Tuning a nanobody against ribosome-binding factor A

The target is bacterial ribosome-binding factor A: MAEGRRVKRYADLIKRVVSEVIEFKLNDPNKGMVTLTRVKVSPDLRIATIYYTVLGDEKQRAKTKEVLNRSRSFIRSEIKPFITSRWLPELRFFYDETMDYAERIDSLLKSIKNDADSEEE

The starting binder is a nanobody (VHH): QLQLVESGGGLVQAGGSLRLSCTASGSIFDAGWFRQGPGKEREFVAYISSSGGDTYYADSVKGRFTISRDNAKNTLYLQMNSLKSEDTAVYYCAAKAYLGGDYVFVWGKGTRVTVSS

A model of the two together, with the target as the first chain:
């Protein structure tokens, strides 16, 4: 099925469907203000490494980590209908120590400009 | 294009109250308030979930501040009671928004709160 050069598209799919589960189906009050920053998928598509960031203090960061880790099986089962590959990947969540929030915002401004930008701006 | 605009800041005496508002130009999800005092780093104040059912507060404001939201108006509120000089800061709202195919954080420009003794 998917192998090699489709790993990036698969990672993008995983990021999207996991983000939707966290936002709309994970009803844990301690999940906090979390968003996914990037996903890496192993070449055999069996492991998805999911990086996230959290707005909040260290207490909230610790709570978010606990929620994601204990919700792994729930999230995995919720994404199953969207996964067409031979294997449903194992999910591993890591705080994104290297992702600058400001840089993330800058990269997204390009996509917003396509829909709303005025040349007089 | 999504904008968050804070209002309601001002000068207030210690022990007084203020209510901050943050209006979004579009749909937002999880949201919160942060603040930056003179010579300090920006710090977390309060969080509210997309539905409004879950809230969290920094220890320094618990019991004095209340976060709430009106999703029909895309508006976030921070009721600040029993204000102290230590609460003097620029207050920012932040929210999670779906932009360009991703869930990202968007910040307001801030509203200044000064608590005089």
């Amino acid at each position: 099925m998917a192998e090699g050069r489709r790993v990036k598209r698969y990672a993008d799919l995983i990021k999207r469907v996991v983000s939707e589960v966290i936002e709309f189906k994970l009803n844990d009050p301690n999940k906090g203000m979390v968003t996914l920053t990037r996903v890496k998928v192993s070449p055999d598509l069996r492991i998805a490494t999911i990086y996230y960031t959290v707005l909040g203090d260290e207490k909230q960061r610790a709570k978010t980590k606990e929620v994601l880790n204990r919700s792994r099986s729930f999230i995995r089962s919720e994404i199953k209908p969207f996964i067409t590959s031979r294997w449903l990947p194992e999910l591993r969540f890591f705080y994104d120590e290297t992702m600058d929030y400001a840089e993330r915002i800058d990269s997204l401004l390009k996509s917003i400009k396509n829909d709303a930008d005025s040349e007089e701006e | 294009q999504l904008q968050l605009v804070e209002s309601g800041g001002g000068l207030v005496q210690a022990g007084g109250s203020l209510r901050l508002s943050c209006t979004a130009s579009g749909s937002i999800f999880d949201a919160g308030w942060f603040r930056q005092g003179p010579g300090k780093e920006r710090e977390f104040v309060a969080y509210i979930s997309s539905s409004g059912g879950d809230t969290y507060y920094a220890d320094s404001v618990k019991g004095r501040f209340t976060i709430s939201r009106d999703n029909a108006k895309n508006t976030l509120y921070l009721q600040m009671n029993s204000l102290k000089s230590e609460d003097t800061a620029v207050y920012y709202c932040a929210a999670k928004a779906y932009l360009g195919g991703d869930y990202v954080f968007v910040w307001g420009k801030g509203t200044r709160v000064t608590v005089s003794s």

The site spans a helical stretch of the target carrying Lys15, Ser19, Glu20, Glu23 and Phe24, a loop from Leu26 to Met33, a strand containing Val34 and Thr35, and a separate loop bearing Leu55. Residues are numbered sequentially along each chain, not by an antibody scheme. All structures and binding effects here are model predictions, and experiments might show something different. Each mutant is made from, and compared with, the current lead, which at first is the starting nanobody.

The first mutant carries D30L and F105W, and its complex with the target is likely much looser than the current lead's. In the lead, binder Asp30 sits near the like charge of target Glu23, while binder Phe105 rests against target Met33, Val34, Thr35, Leu55 and Tyr101. The mutant cannot be placed reliably on the target. Tryptophan may be too large for that surface, but either swap could be responsible.

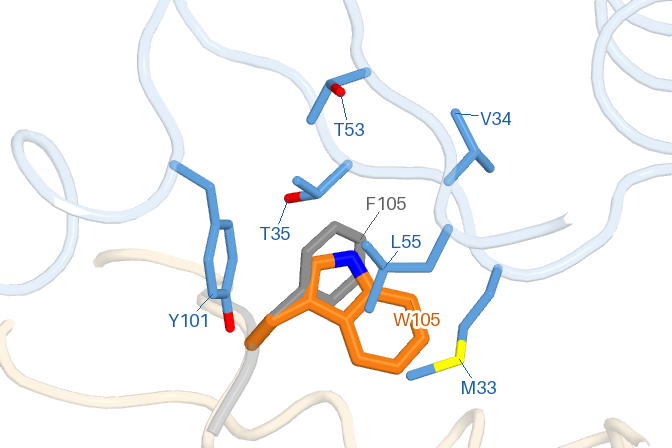
An overlay shows F105W by target Met33, Val34, Thr35 and Leu55, with the old side chain gray, the new one orange and target residues blue. Here and below, any dashes link polar atoms that lie close in one sampled model; a bond that most other predictions lack is treated as absent in the text.

One would expect the F29W mutant to bind far more weakly than the current lead. Binder Phe29 lies against Glu23 and Phe24 on the target helix, and with tryptophan there no dependable binding mode emerges. Both side chains are aromatic, so the size or shape of the double ring is the probable difficulty.

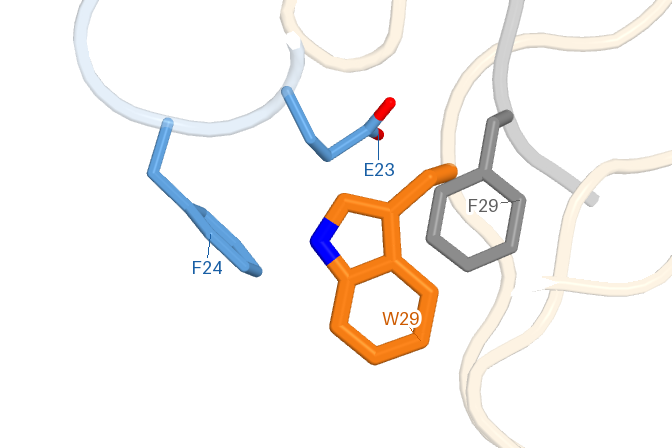
F29W is shown beside target Glu23 and Phe24.

Consider D54N with V104P. The predicted affinity is sharply lowered. In the lead, binder Asp54 touches target Pro29, and binder Val104 only grazes target Thr35; the mutant's contacts are uncertain. Proline restricts the backbone and might distort the loop between binder Tyr103 and Phe105, although this pair does not isolate its effect.

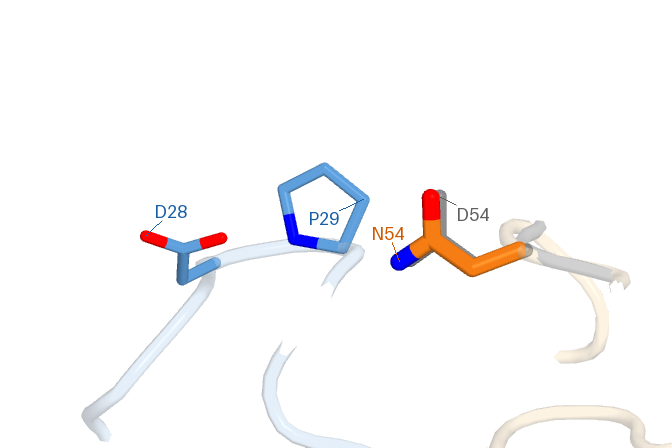
An overlay shows D54N near target Asp28 and Pro29.

The pair Y47W and D54T is predicted to be very unfavorable for binding. Both positions face the same target loop, binder Tyr47 meeting its Gly32 and Met33 and binder Asp54 its Pro29. With no trustworthy structure for the mutant complex, the effect of the larger ring cannot be separated from that of the branched threonine.

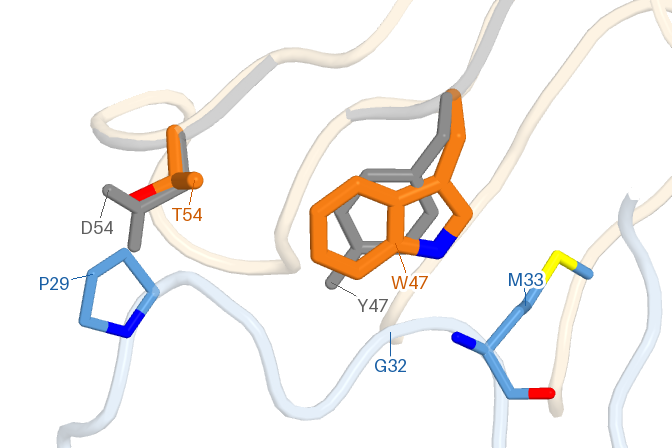
An overlay shows Y47W and D54T with target Pro29, Gly32 and Met33.

Modelled binding for the mutant with S50I and Y103Q seems far weaker than for the current lead. Binder Ser50 normally hydrogen-bonds to target Glu23. Binder Tyr103 lies on target Ser19 and Glu20, hydrogen-bonds to the latter, and makes a backbone hydrogen bond with target Thr35. The mutant's placement is unclear, but isoleucine lacks the hydroxyl and glutamine lacks the ring, and either loss could matter.

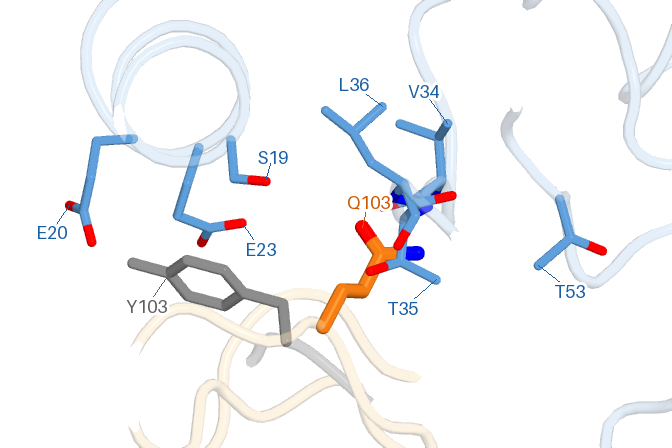
An overlay shows Y103Q among target Ser19, Glu20, Glu23 and Thr35.

The lysine-to-aromatic swap K96F greatly weakens predicted binding. Binder Lys96 forms a salt bridge with target Glu23 and a hydrogen bond to the backbone of target Val34, linking helix and strand. A phenylalanine side chain can do neither, and the mutant finds no convincing position. This spot seems to need a polar group.

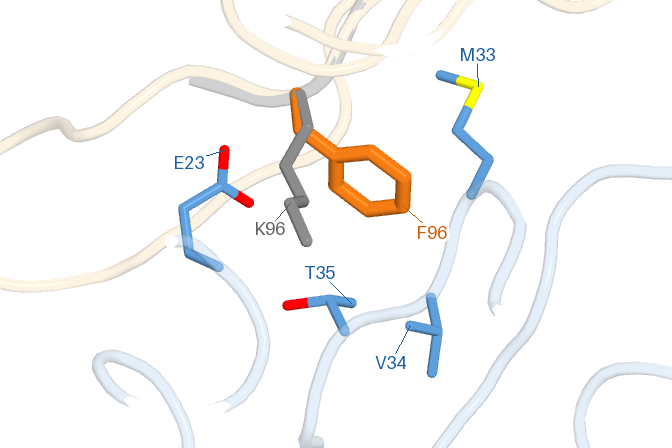
An overlay shows K96F near target Glu23, Val34 and Thr35.

The complex formed with a binder bearing K96I and Y103N is likely much looser than with the current lead. Isoleucine cannot reproduce the lysine's bonds to target Glu23 and Val34, and asparagine offers much less surface than tyrosine to target Ser19 and Glu20. Either is a plausible cause, though the new contacts cannot be established.

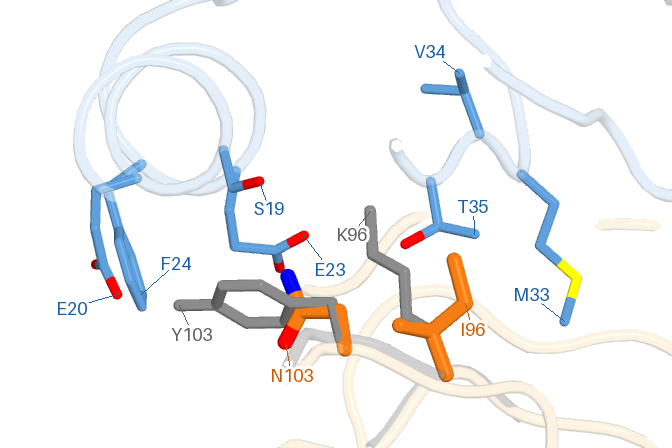
An overlay shows K96I and Y103N with target Ser19, Glu20, Glu23 and Val34.

One would expect the mutant with F29Y and D30S to bind about as tightly as the current lead. Binder Tyr29 rests on target Glu23 and Phe24 just as phenylalanine does. Binder Ser30 removes the negative charge near that glutamate and hydrogen-bonds to it through both backbone and side chain. The contacts do not explain why this brings no gain, and the lead is unchanged.

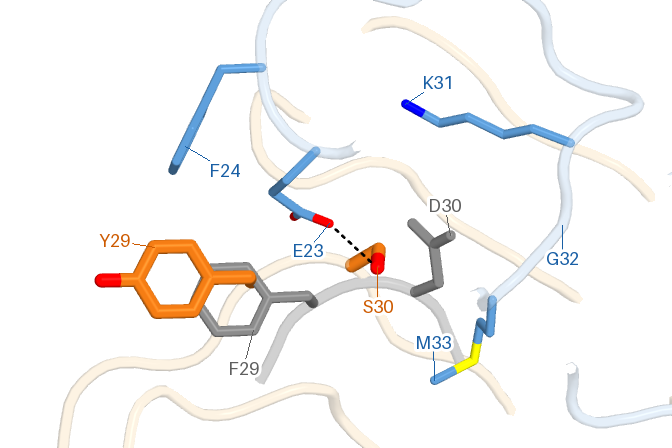
F29Y and D30S are shown with target Glu23, Phe24, Lys31 and Met33.

Consider Y47F with A94L. The computed affinity falls steeply, and the binding mode becomes uncertain. Binder Tyr47, which lies on target Gly32 and Met33, loses its hydroxyl. Binder Ala94, which just reaches target Met33 and Leu55, becomes much bulkier. The missing hydroxyl, crowding by leucine, or both may account for the result.

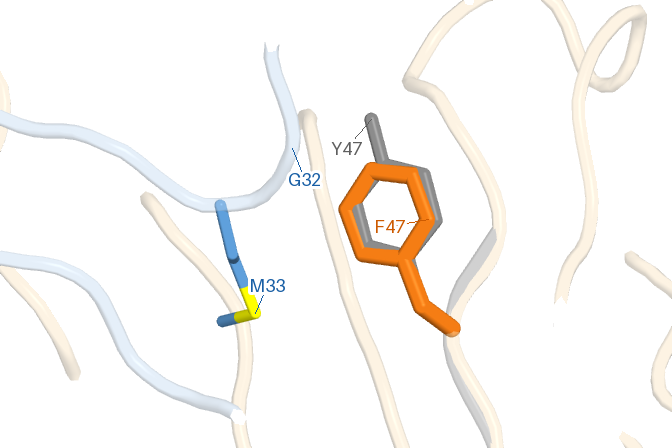
An overlay shows Y47F beside target Gly32 and Met33.

Y103Q on its own is predicted to be strongly unfavorable for binding. Without the tyrosine against target Ser19 and Glu20, the binder has no well-defined position. This swap is therefore enough to cause a large loss without S50I, which suggests that a flexible amide is a poor substitute for a broad ring along the helix.

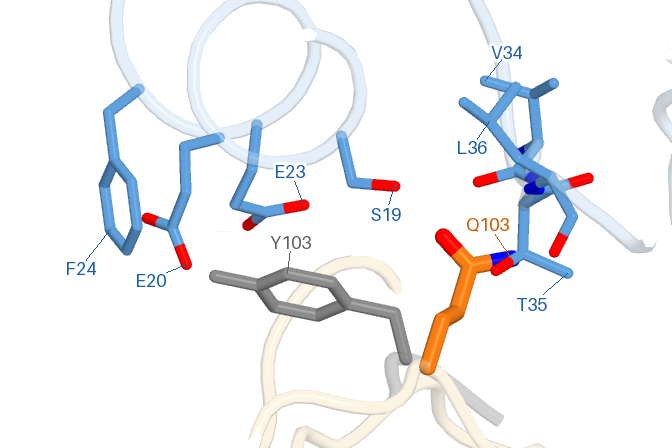
An overlay shows Y103Q near target Ser19, Glu20, Phe24 and Thr35.

Modelled binding for the mutant with F29Y and Y103W seems stronger than for the current lead. Binder Tyr29 keeps the contacts with target Glu23 and Phe24. Binder Trp103 retains the backbone hydrogen bond with target Thr35, but trades tyrosine's contacts at target Ser19 and Glu20 for packing against Glu23 and Phe24. Elsewhere, binder Asp30 gains a salt bridge with target Lys31, and binder Tyr47 and Lys96 settle against target Pro29 and Val34, respectively. Tryptophan's reach along the helix is a plausible explanation, though neither swap is tested alone. Both are carried forward in the new lead.

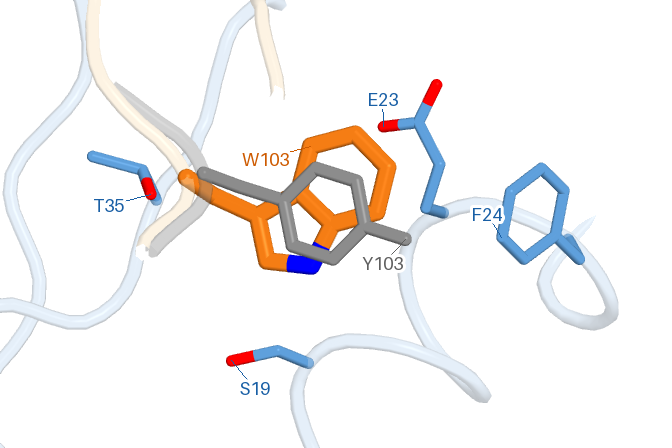
An overlay shows Y103W with target Ser19, Glu23, Phe24 and Thr35.

The acid-to-amide swap D54N leaves predicted binding about as it is. Binder Asn54 touches target Pro29 as aspartate does, while binder Tyr47 loses its contact with that proline. The charge at position 54 appears dispensable, which points to V104P as the likelier cause of the earlier loss, although the background differs. The swap is not kept.

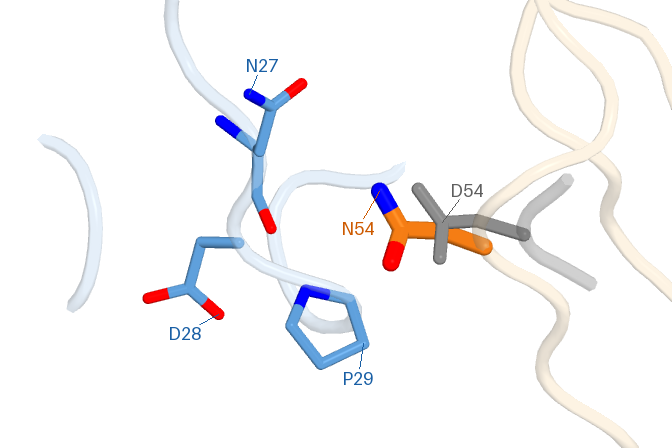
D54N is shown beside target Asn27, Asp28 and Pro29.

With Y29G and W103F in the binder, the complex is likely much looser than with the current lead. Binder Gly29 makes no lasting contact, whereas tyrosine covers target Glu23 and Phe24. Binder Phe103 still lies along target Ser19, Glu20, Glu23 and Phe24 and keeps the backbone bond with Thr35. Binder Phe44 gains contact with target Gly56, but binder Tyr47 and Lys96 lose their packing on target Pro29 and Val34. The missing ring at position 29 is the more obvious suspect, though the swaps are not separated.

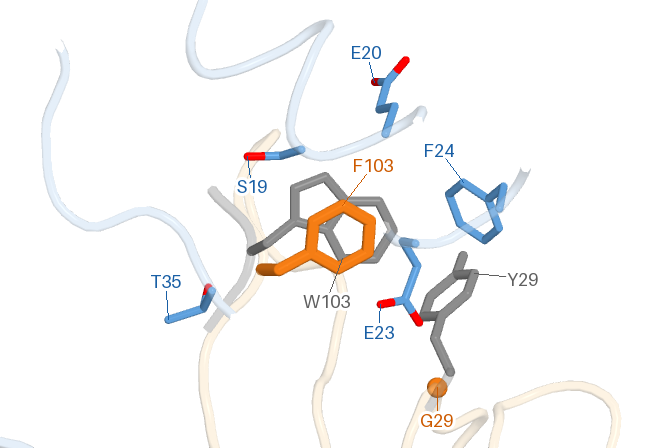
Y29G and W103F are shown with target Ser19, Glu20, Glu23, Phe24 and Thr35.

One would expect the D30T mutant to bind more tightly than the current lead. Binder Asp30 has a salt bridge with target Lys31, but also puts negative charge beside target Glu23. Threonine gives up the bridge, keeps the backbone hydrogen bond to Glu23, adds a side-chain bond to it, and touches target Met33. Binder Tyr47 also gains hydrogen bonds to the target backbone at Pro29 and Gly32, and binder Ser50 bonds to target Glu23. Serine makes similar bonds at position 30 without a gain, so threonine's methyl group or the changed background may be the difference. This mutant becomes the lead.

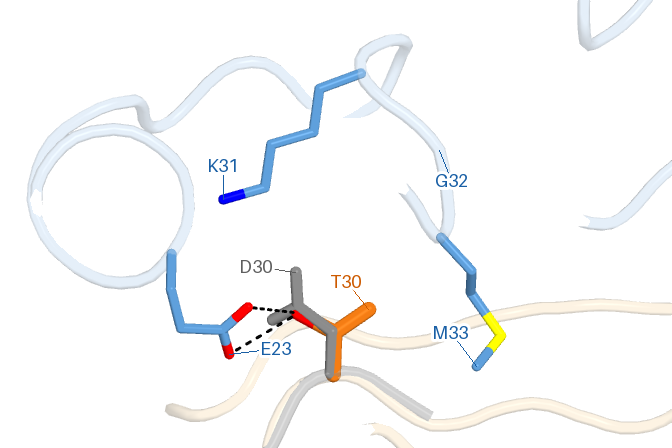
An overlay shows D30T among target Glu23, Lys31, Gly32 and Met33.

Consider K96R with D102L. Relative to the current lead, the predicted affinity is greatly lowered. Binder Arg96 preserves lysine's contacts with target Glu23 and Val34 and adds a hydrogen bond to target Thr35. Binder Leu102, however, forfeits aspartate's salt bridge with target Lys15 and finds no steady partner. Binder Trp103 also loses its backbone bond with target Thr35, and binder Phe105 leaves target Val34. The lost charge pair, or disturbance of the binder loop by the larger arginine, could be responsible.

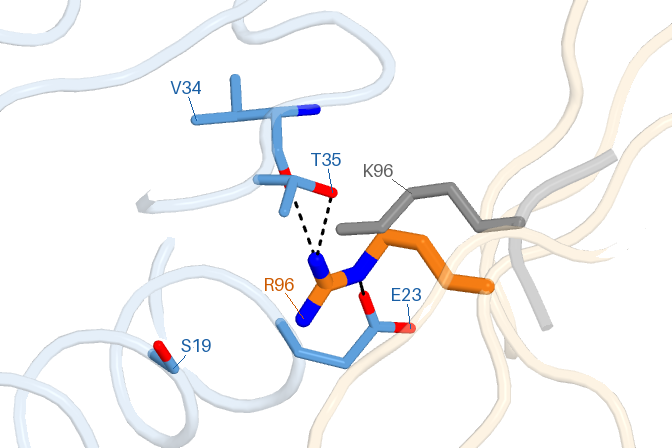
K96R is shown with target Ser19, Glu23, Val34 and Thr35.

The pair G52D and K96H is predicted to be favorable for binding. Binder Asp52 reaches target Asn27, where glycine has no stable contact. Binder His96 replaces lysine's salt bridge and its contacts at target Val34 with hydrogen bonds and packing at target Glu23 and Thr35. The nanobody shifts, so that its Ser50 presses on target Glu23, while its Ser51 bonds backbone to backbone with that residue and touches target Phe24. In exchange, binder Tyr47 loses its hydrogen bond to target Pro29, binder Asp54 leaves that proline, and binder Asp59 loses a salt bridge with target Lys59. The gain may come from the new fit as a whole, and both swaps pass into the lead.

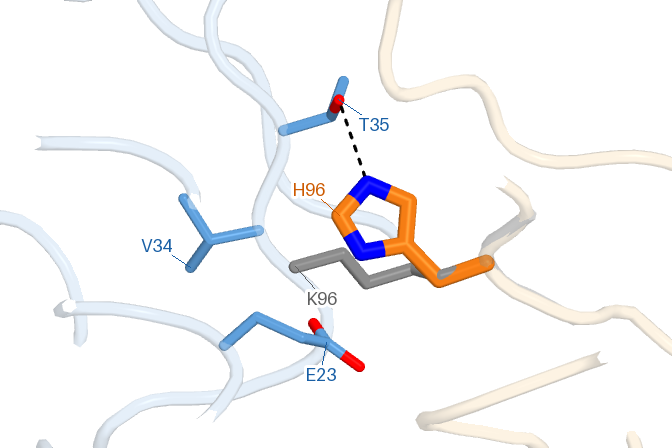
An overlay shows K96H beside target Glu23, Val34 and Thr35.

Modelled binding for the mutant with D52L and A94V seems about level with the current lead. Binder Leu52 touches target Asn27 as aspartate does, and binder Val94 rests on target Met33 and Leu55, which alanine only brushes. Binder Ser50 trades packing on target Glu23 for a bond to its backbone, binder Ser51 loses its backbone bond there, and binder Phe34 leaves target Met33. Gains and losses may cancel, and neither swap is kept.

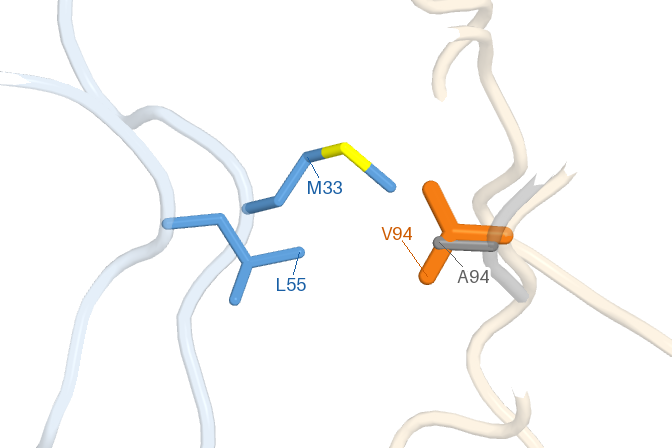
A94V is shown next to target Met33 and Leu55.

The best design overall carries F29Y, D30T, G52D, K96H and Y103W, and is predicted to bind far more strongly than the starting nanobody: QLQLVESGGGLVQAGGSLRLSCTASGSIYTAGWFRQGPGKEREFVAYISSSDGDTYYADSVKGRFTISRDNAKNTLYLQMNSLKSEDTAVYYCAAHAYLGGDWVFVWGKGTRVTVSS

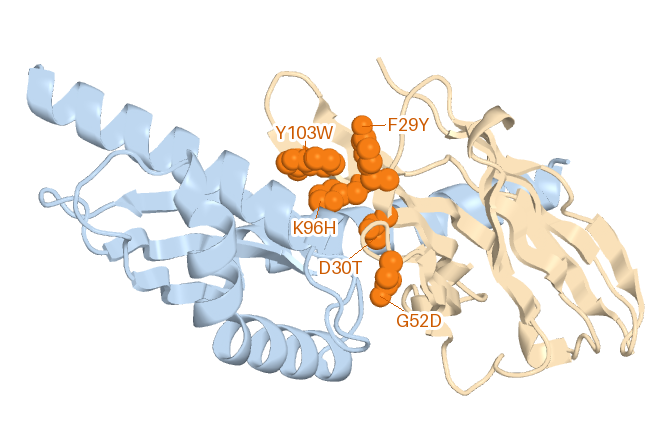
The whole final complex is shown with the target pale blue, the binder pale orange, and side chains that differ from the start as orange spheres.

The predictions favor a binder that surrounds target Glu23 with hydrogen-bonding partners and covers the neighboring helix with aromatic rings. Binder Thr30, His96 and the backbone of Ser51 supply the bonds, while binder Tyr29 and Trp103 lie against target Glu23 and Phe24. Binder Phe34, Phe105 and Trp107 together cover the hydrophobic patch around target Met33 and Leu55, binder Tyr47 holds the target loop at Gly32, and binder Asp102 pairs with target Lys15. Binder positions 52 and 54 appear not to need a negative charge.

The clearest binder swaps to avoid, each predicted to be costly alone, are tryptophan at 29, phenylalanine at 96 and glutamine at 103. Paired swaps suggest, less certainly, keeping a ring at 29, tyrosine at 47, the acid at 102 and phenylalanine at 105, and keeping proline out of 104.